Researcher: The target is a putative pterin-4-alpha-carbinolamine dehydratase from Propionibacteriales. The site is a mostly helical surface that includes the end of its chain, and the binder is an antibody Fv.

The target sequence: MAELLTDDQIDAAIRDHLPAWKVAENALVRSVETPTFLDGIRLVATVAQLAESMNHHPDIDIRYTTITFRVSSHEAGGITNDDLVLARHIDTAAA

The starting binder: VH: QVQLVQSGAEVKKPGASVKVSCKAFGYTSTLYYIHWVRQAPGQGLEWVGWILMKAGVTRYAQKFQGRVTMTRDTSISTAYMELSRLRSDDTAVYYCARDSDIGGIAFASWGQGTMVTVSS VL: DIQMTQSPSSVSASVGDRVTIACQASQYINDALNWYQQRPGKAPQLLIYKASRLQSGVPSRFSGSGSGTDFTLTINSLQPEDFATYYCQQSSKAPFTFGGGTKLEIK

In silico complex, binder last:
Amino acid sequence: MAELLTDDQIDAAIRDHLPAWKVAENALVRSVETPTFLDGIRLVATVAQLAESMNHHPDIDIRYTTITFRVSSHEAGGITNDDLVLARHIDTAAA
Amino acid sequence: QVQLVQSGAEVKKPGASVKVSCKAFGYTSTLYYIHWVRQAPGQGLEWVGWILMKAGVTRYAQKFQGRVTMTRDTSISTAYMELSRLRSDDTAVYYCARDSDIGGIAFASWGQGTMVTVSS
Amino acid sequence: DIQMTQSPSSVSASVGDRVTIACQASQYINDALNWYQQRPGKAPQLLIYKASRLQSGVPSRFSGSGSGTDFTLTINSLQPEDFATYYCQQSSKAPFTFGGGTKLEIK
């Protein structure tokens, strides 16, 4: 079980490395607007493969061309380093 | 520190294909992206695409879509870029680069480059 | 695609001089801007990431500034090893485009 990050560690990580993400309800959250619906589906498929390879999965919400990723560690009850790593890789995939 | 070592120079005819390798050395996981960047003689740098080593997922610049294929063999920590239907304007040094492990996309490690010459 | 415009294309300077290189993005990229140094016959080397963050091992005479669309690389007190070509790169959106380069030559 990965260890929970402190609020200060999370704030520093967002400020320094994950500026497109915010904390909401004990999770890292980012929304991505894609040019087309199919571009959004392609992004989701890429992130799904990434998540499978890490054995660490986001919640994914698809609303037309808006894709929202929510990353947290449910068994730890909050945000861990695994969440930071997944979020960073989602950023590369979405860029 | 990760070191990237690329395969040697290639000379090809127009219409042929080339496959360049990029082997990573060092104490690293396979959870990283390898980017490919090319530089024509006397010219600037052009991003070709990336591969996520662990999952094998790829993204290509639209200019190369349909002609480039990026693959990897995680057992030997090696990424490959194959470019098909070569033209003379594909003559360039092809670099692999690893993006940083922390925040943002920045190429902190580069291979030495592989010169690909396309001439008749 | 995001176009990156670098200026000047070349500059002549002497050891000890201060040099400023500009880079402009065709659209907003926040701070997703990197600077690279390339010596003749060598691969590029990362100098600055996130517009102003100095890469490990890079001398403090290098600094970066800017956000949004306008960025600057500054080299204070030029050294002989600084004569090279410098590239900016946006890392906001693929394709991750580079500026045209600035060749820094000894006067």

Modeller: The structures and binding effects here are computed predictions, not experimental findings. H: and L: mark the binder's heavy and light chains, each numbered sequentially, and unprefixed residues are the target's. At the start, H:Y33 meets H89 and T92, the second heavy-chain loop lies against T46, Q49, L50 and S53, and the light chain reaches D16 and A95.

Researcher: Is the variant with H:A106→Y and L:S92→E predicted to be the better binder?

Modeller: Yes, predicted better, so it becomes the incumbent, the best design so far and the base for further mutations. Position H:106 has no steady target contact either way, and L:92 still only grazes A95. H:L52 loses its packing on L50, and H:Y33 no longer bonds to the H89 backbone, though it still hydrogen-bonds to that residue. These contacts don't explain the gain.

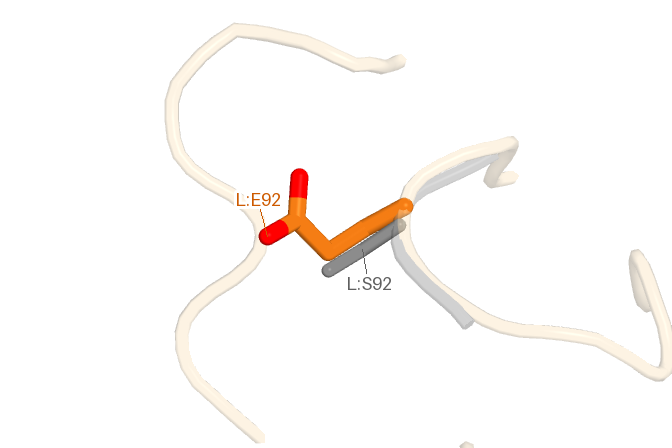
L:S92→E, with the old side chain gray and the new one orange; target residues, otherwise blue, are too distant to appear. The close-ups each come from a single predicted structure, whose polar contacts are dashed; the text counts only contacts that most of the models share.

Researcher: Do H:Y33→Q and L:R53→K weaken predicted binding?

Modeller: Yes, greatly, and no reliable pose emerges. H:Y33 packs against H89 and T92 besides bonding to H89, while L:R53 forms a salt bridge with D16. Glutamine lacks the ring, whereas lysine keeps the charge, but this pair cannot separate their effects.

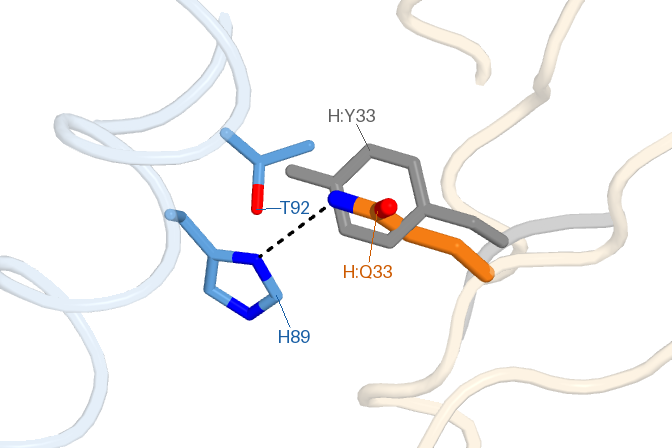
H:Y33→Q beside target H89 and T92.

Researcher: How does L:R53→K alone compare with the incumbent?

Modeller: It is predicted to bind about equally, and is not kept. Lysine loses the arginine's packing and salt bridge with D16, so those appear dispensable. That points to H:Y33→Q as the cause of the previous loss.

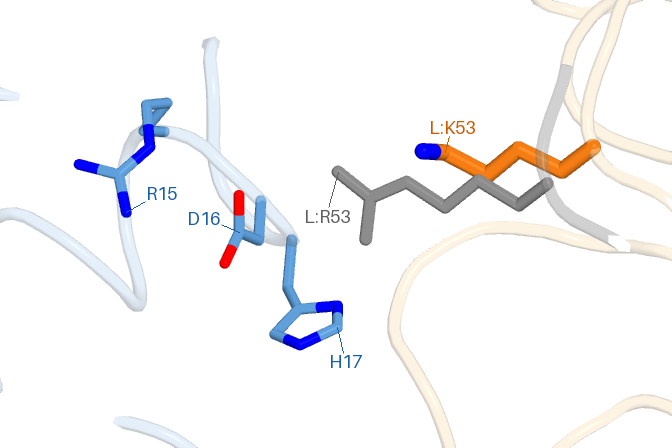
L:R53→K with target R15, D16 and H17.

Researcher: Is a variant with H:W50→Y, H:G104→T, L:K50→N and L:K93→Y predicted better?

Modeller: No, predicted far worse. H:Y50 still rests on T92, H:T104 skims H17 and R88, and L:Y93 packs on A95, which lysine only brushed. L:N50 loses the lysine's hydrogen bond to the D16 backbone. That loss or the smaller ring at H:50 may outweigh new bonds to R88 elsewhere, but no mutation is isolated.

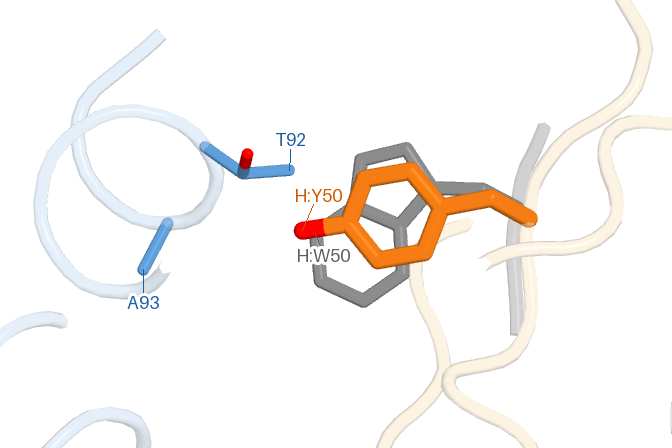
H:W50→Y near target T92 and A93.

Researcher: Does H:D99→P make a weaker binder in the predictions?

Modeller: No, a stronger one is predicted, and it becomes the incumbent. Neither residue holds a target contact, but the surrounding loop changes its grip. H:D101 gains a salt bridge with R88, H:I102 packs against H89, and the H:G103 backbone bonds to T92, while H:I105 eases off T92. Proline restricts the backbone and may favor a loop shape that fits this helix.

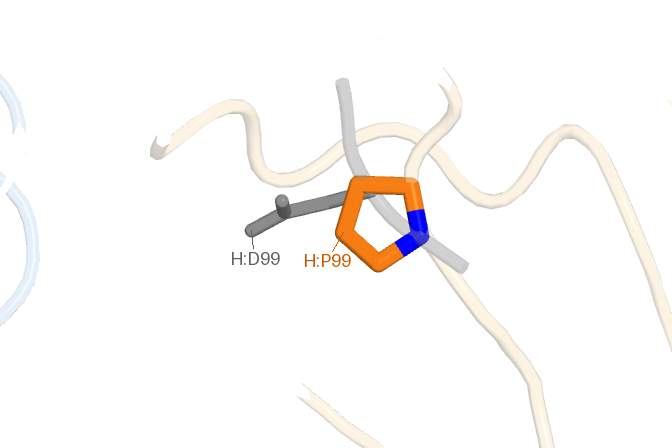
H:D99→P, with no target residue near enough to draw.

Researcher: Describe how H:R59→F binds compared with the incumbent.

Modeller: It is predicted to bind far more weakly. Arginine hydrogen-bonds to the backbone of A93 and A95, whereas phenylalanine finds no lasting contact. The end of a helix exposes carbonyl oxygens, which probably suit a positive hydrogen-bond donor much better than a nonpolar ring.

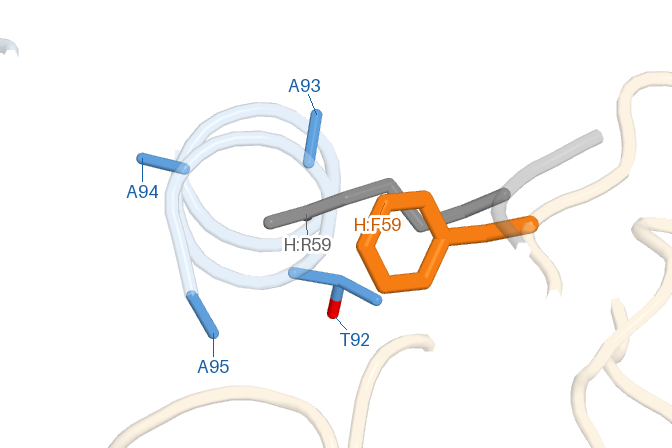
H:R59→F with target T92, A93, A94 and A95.

Researcher: Are H:L52→V, H:M53→F, H:K54→L and H:I105→F together predicted to improve binding?

Modeller: No, the prediction is much worse, with no dependable pose. Leucine cannot reproduce the H:K54 side chain's bond to the S53 backbone. Beforehand, H:L52 only brushes L50 and H89, H:I105 brushes T92 and A95, and H:M53 has no steady contact. The lost donor or the added bulk could be responsible.

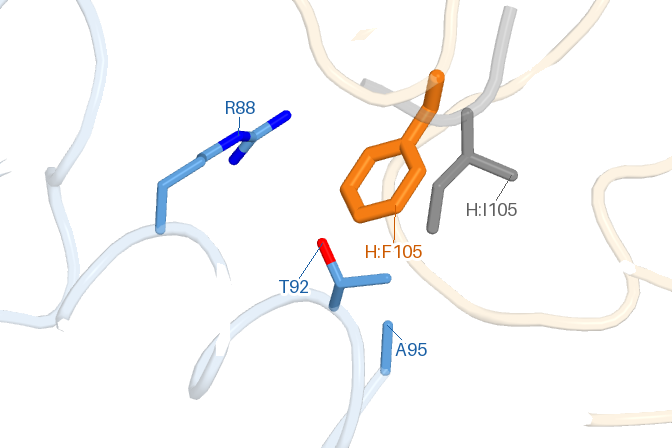
H:I105→F near target R88, T92 and A95.

Researcher: Do H:Y33→Q, H:K54→S, H:A55→S and L:F96→W weaken modelled binding?

Modeller: Yes, severely, and the binder cannot be placed with confidence. H:Y33→Q, already suspect, removes the ring from H89 and T92. The others shorten the side chain bonding to S53, add a hydroxyl near Q49 and L50, and enlarge the ring against A95. Their individual costs are unknown.

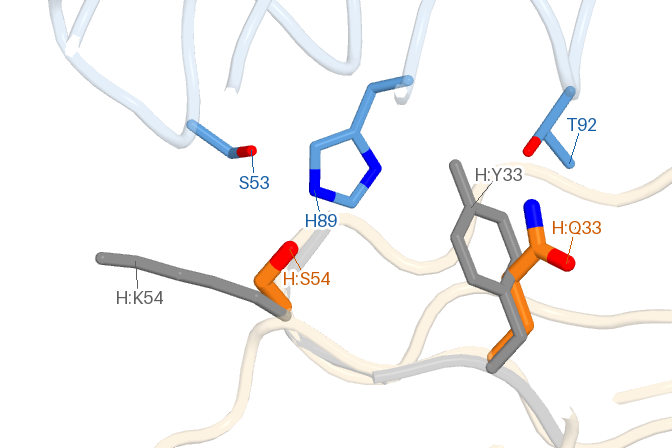
H:Y33→Q and H:K54→S laid onto the earlier pose, with target S53, H89 and T92.

Researcher: How does the variant with H:L31→T, H:W50→Y, H:I102→Q and L:R53→Q compare?

Modeller: Its predicted binding is far weaker, and its pose is uncertain. In the incumbent, H:L31 rests on M54, H:W50 on T92, and H:I102 on V85, R88 and H89, while L:R53 hardly reaches D16. Making several packing residues smaller or more polar at once plausibly erodes the nonpolar interface.

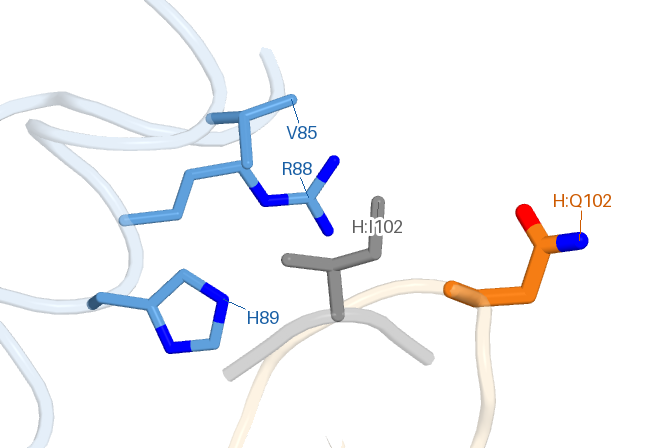
H:I102→Q laid onto the earlier pose, with target V85, R88 and H89.

Researcher: Is H:Y33→S predicted to be the better binder?

Modeller: No, predicted far worse. Serine keeps a hydroxyl but loses the tyrosine's contacts with H89 and T92, presumably because it is too short. Although the H:L31 backbone gains a bond to H89, H:K54 loses its bond to S53, and the salt bridge and packing at R88 go too. The tyrosine seems to steady the wider interface.

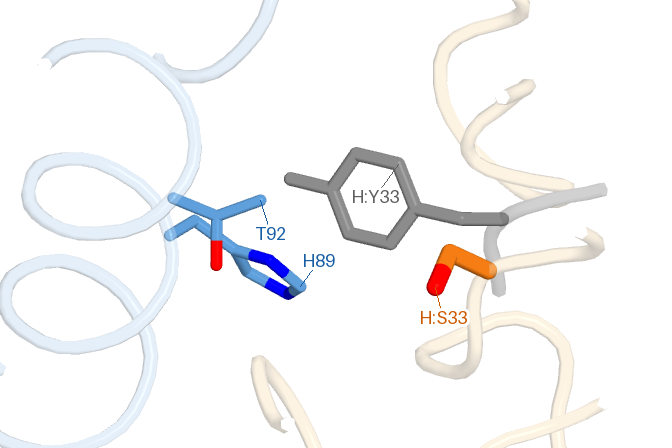
H:Y33→S beside target H89 and T92.

Researcher: Are H:T30→S and H:I105→L expected to weaken binding?

Modeller: No, they are predicted to strengthen it, and both carry forward. Position H:30 still has no steady contact, and H:L105 grazes T92 and A95 as isoleucine does. The contacts offer no explanation for the gain from these conservative changes.

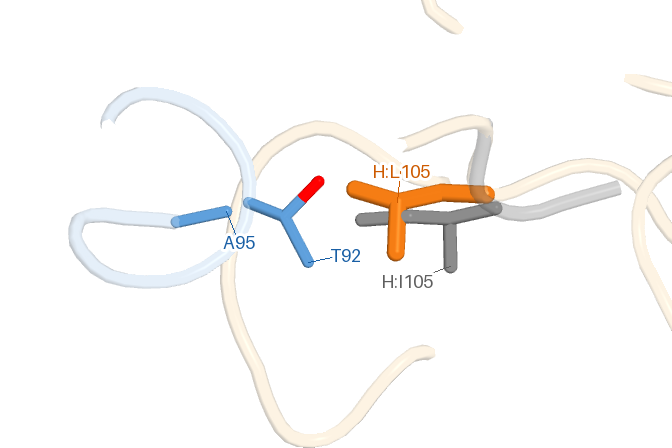
H:I105→L near target T92 and A95.

Researcher: Describe how H:L52→Y binds relative to this incumbent.

Modeller: Far more weakly, by prediction. Leucine packs against L50 in this incumbent, but tyrosine makes no steady contact and the pose shifts. H:L31 leaves M54, and H:I102 loses its packing and backbone bond with R88. The larger ring may not fit in these surroundings.

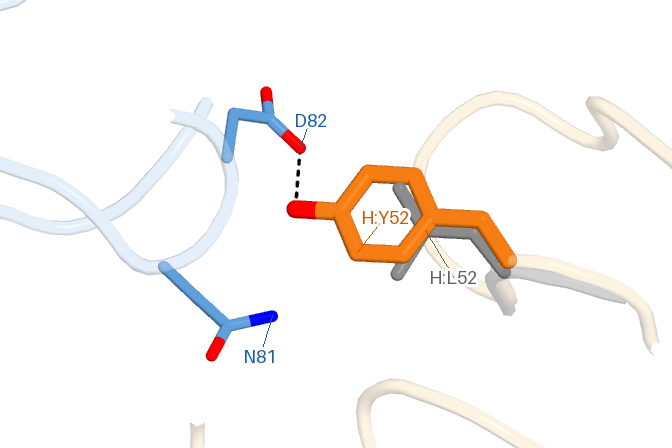
H:L52→Y, with the old binder laid onto the new pose and target N81 and D82 drawn.

Researcher: Is the variant with H:L31→D, H:L52→Y, H:S100→E and L:A32→K predicted better?

Modeller: Yes, predicted better, and it is the new incumbent. Here H:Y52 packs against both L50 and H89. H:D31 gives up leucine's contacts with M54 and H89, while H:100 and L:32 have no steady contact before or after. H:V57 trades T46 for L50, and H:I102 leaves V85. Since the tyrosine alone fares badly, its effect depends on its companions. Perhaps removing H:L31 frees room beside H89, though no variant isolates that.

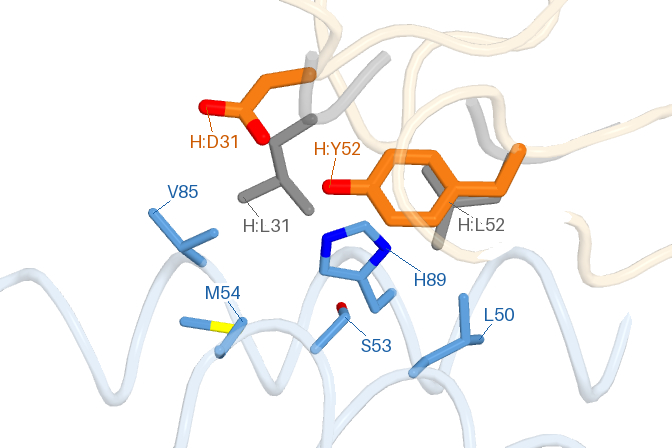
H:L52→Y and H:L31→D with target L50, S53, M54, V85 and H89.

Researcher: Does H:Y33→V lower the predicted affinity?

Modeller: Yes, by a wide margin. Valine loses the packing on H89 and T92 and the bond to H89, and a new bond from H:D31 to H89 does not compensate. A short nonpolar side chain apparently cannot replace the ring either.

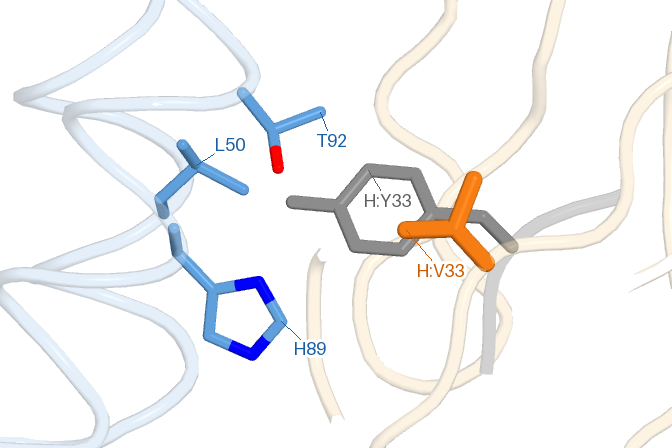
H:Y33→V with target L50, H89 and T92.

Researcher: How does the variant with H:Y52→I, H:R59→L, H:G103→T and H:L105→H compare?

Modeller: It is expected to bind much more weakly, and has no trustworthy pose. It removes the ring on L50 and H89 and the arginine bonding to A93 and A95, while enlarging residues that only skim T92. Losing H:R59 is a likely contributor, given its earlier replacement.

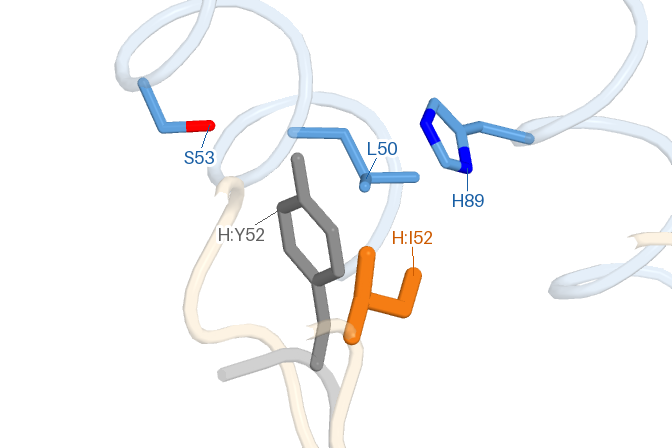
H:Y52→I near target L50, S53 and H89.

Researcher: Do H:Y33→F, H:W50→P, H:R59→N and H:G103→H give a better predicted binder?

Modeller: No, predicted far worse, without a settled pose. Phenylalanine lacks the hydroxyl for H89, proline removes the broad ring on T92, asparagine probably cannot reach A93 and A95, and histidine adds bulk near R88. The value of the H:Y33 hydroxyl alone stays unresolved.

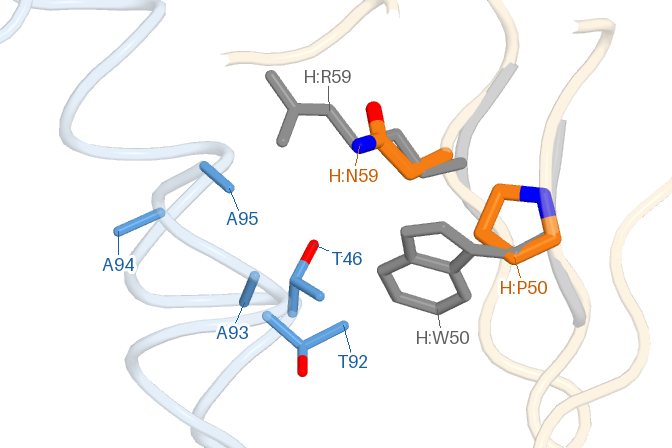
H:R59→N and H:W50→P laid onto the earlier pose, with target T46 and T92 through A95.

Researcher: Do H:Y52→P, H:A55→P, L:A94→T and L:F96→Y weaken computed binding?

Modeller: Yes, sharply, leaving the pose in doubt. The prolines replace the ring on L50 and H89 and an alanine skirting Q49 and S53, and may distort their loop. The light-chain mutations add hydroxyls where L:F96 packs on A95 and L:A94 brushes it. Either region could contribute.

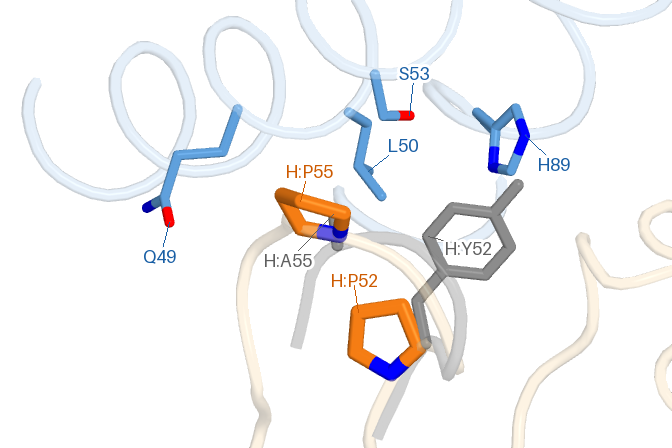
H:Y52→P and H:A55→P laid onto the earlier pose, with target Q49, L50, S53 and H89.

Researcher: Describe how the variant with H:Y52→F, H:P99→S, L:R53→S and L:E92→K binds.

Modeller: It is predicted to bind about as the incumbent does, so the incumbent stays. H:F52 keeps the packing on L50 and H89, suggesting the ring matters more than its hydroxyl. L:S53 drops a faint contact with D16, L:K92 still grazes A95, and H:I102 regains V85. H:S99, like proline, has no steady contact, and proline seems unnecessary in this combination, although effects could cancel.

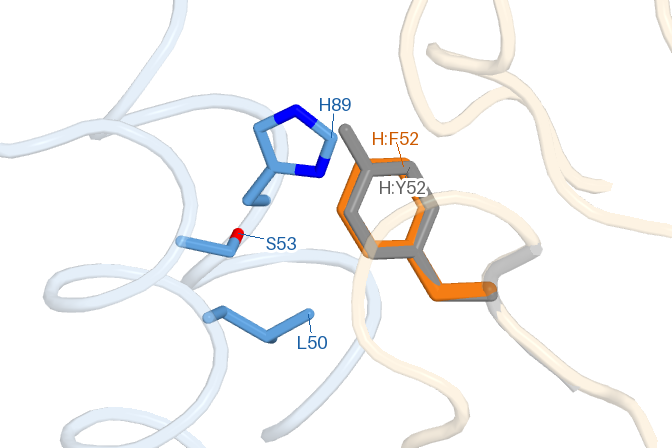
H:Y52→F beside target L50, S53 and H89.

Researcher: Which design is best overall?

Modeller: The one carrying H:T30→S, H:L31→D, H:L52→Y, H:D99→P, H:S100→E, H:I105→L, H:A106→Y, L:A32→K and L:S92→E. It is predicted to bind far better than the start, with a confidently modelled interface.

Its sequence: VH: QVQLVQSGAEVKKPGASVKVSCKAFGYTSSDYYIHWVRQAPGQGLEWVGWIYMKAGVTRYAQKFQGRVTMTRDTSISTAYMELSRLRSDDTAVYYCARPEDIGGLYFASWGQGTMVTVSS VL: DIQMTQSPSSVSASVGDRVTIACQASQYINDKLNWYQQRPGKAPQLLIYKASRLQSGVPSRFSGSGSGTDFTLTINSLQPEDFATYYCQQSEKAPFTFGGGTKLEIK

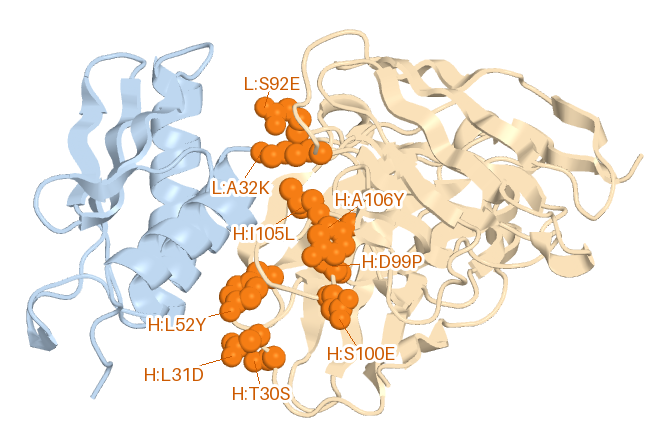
The final complex, with the target pale blue, the binder pale orange and side chains that differ from the start as orange spheres.

Researcher: What does this target want from a binder?

Modeller: The predictions favor tyrosine at H:33, packing on H89 and T92 and bonding to H89, and arginine at H:59, donating hydrogen bonds to the backbone of A93 and A95. Single mutations support both. At H:52, an aromatic ring suits L50 and H89, but only with accompanying changes.

The favored design also packs H:W50 on T92, H:I102 on R88 and H89, H:V57 on Q49 and L50, and L:K93 and L:F96 on A95. H:K54 and L:K50 bond to the backbone of S53 and D16, respectively. None of these is tested alone.

The predictions argue against shrinking H:Y33 or removing the donor at H:59 and, less certainly, against making packing residues polar or putting prolines in the second heavy-chain loop. They tolerate losing the D16 salt bridge, and they can reward a change without direct contact, as at H:99, that seems to position its neighbors against the target's last helix.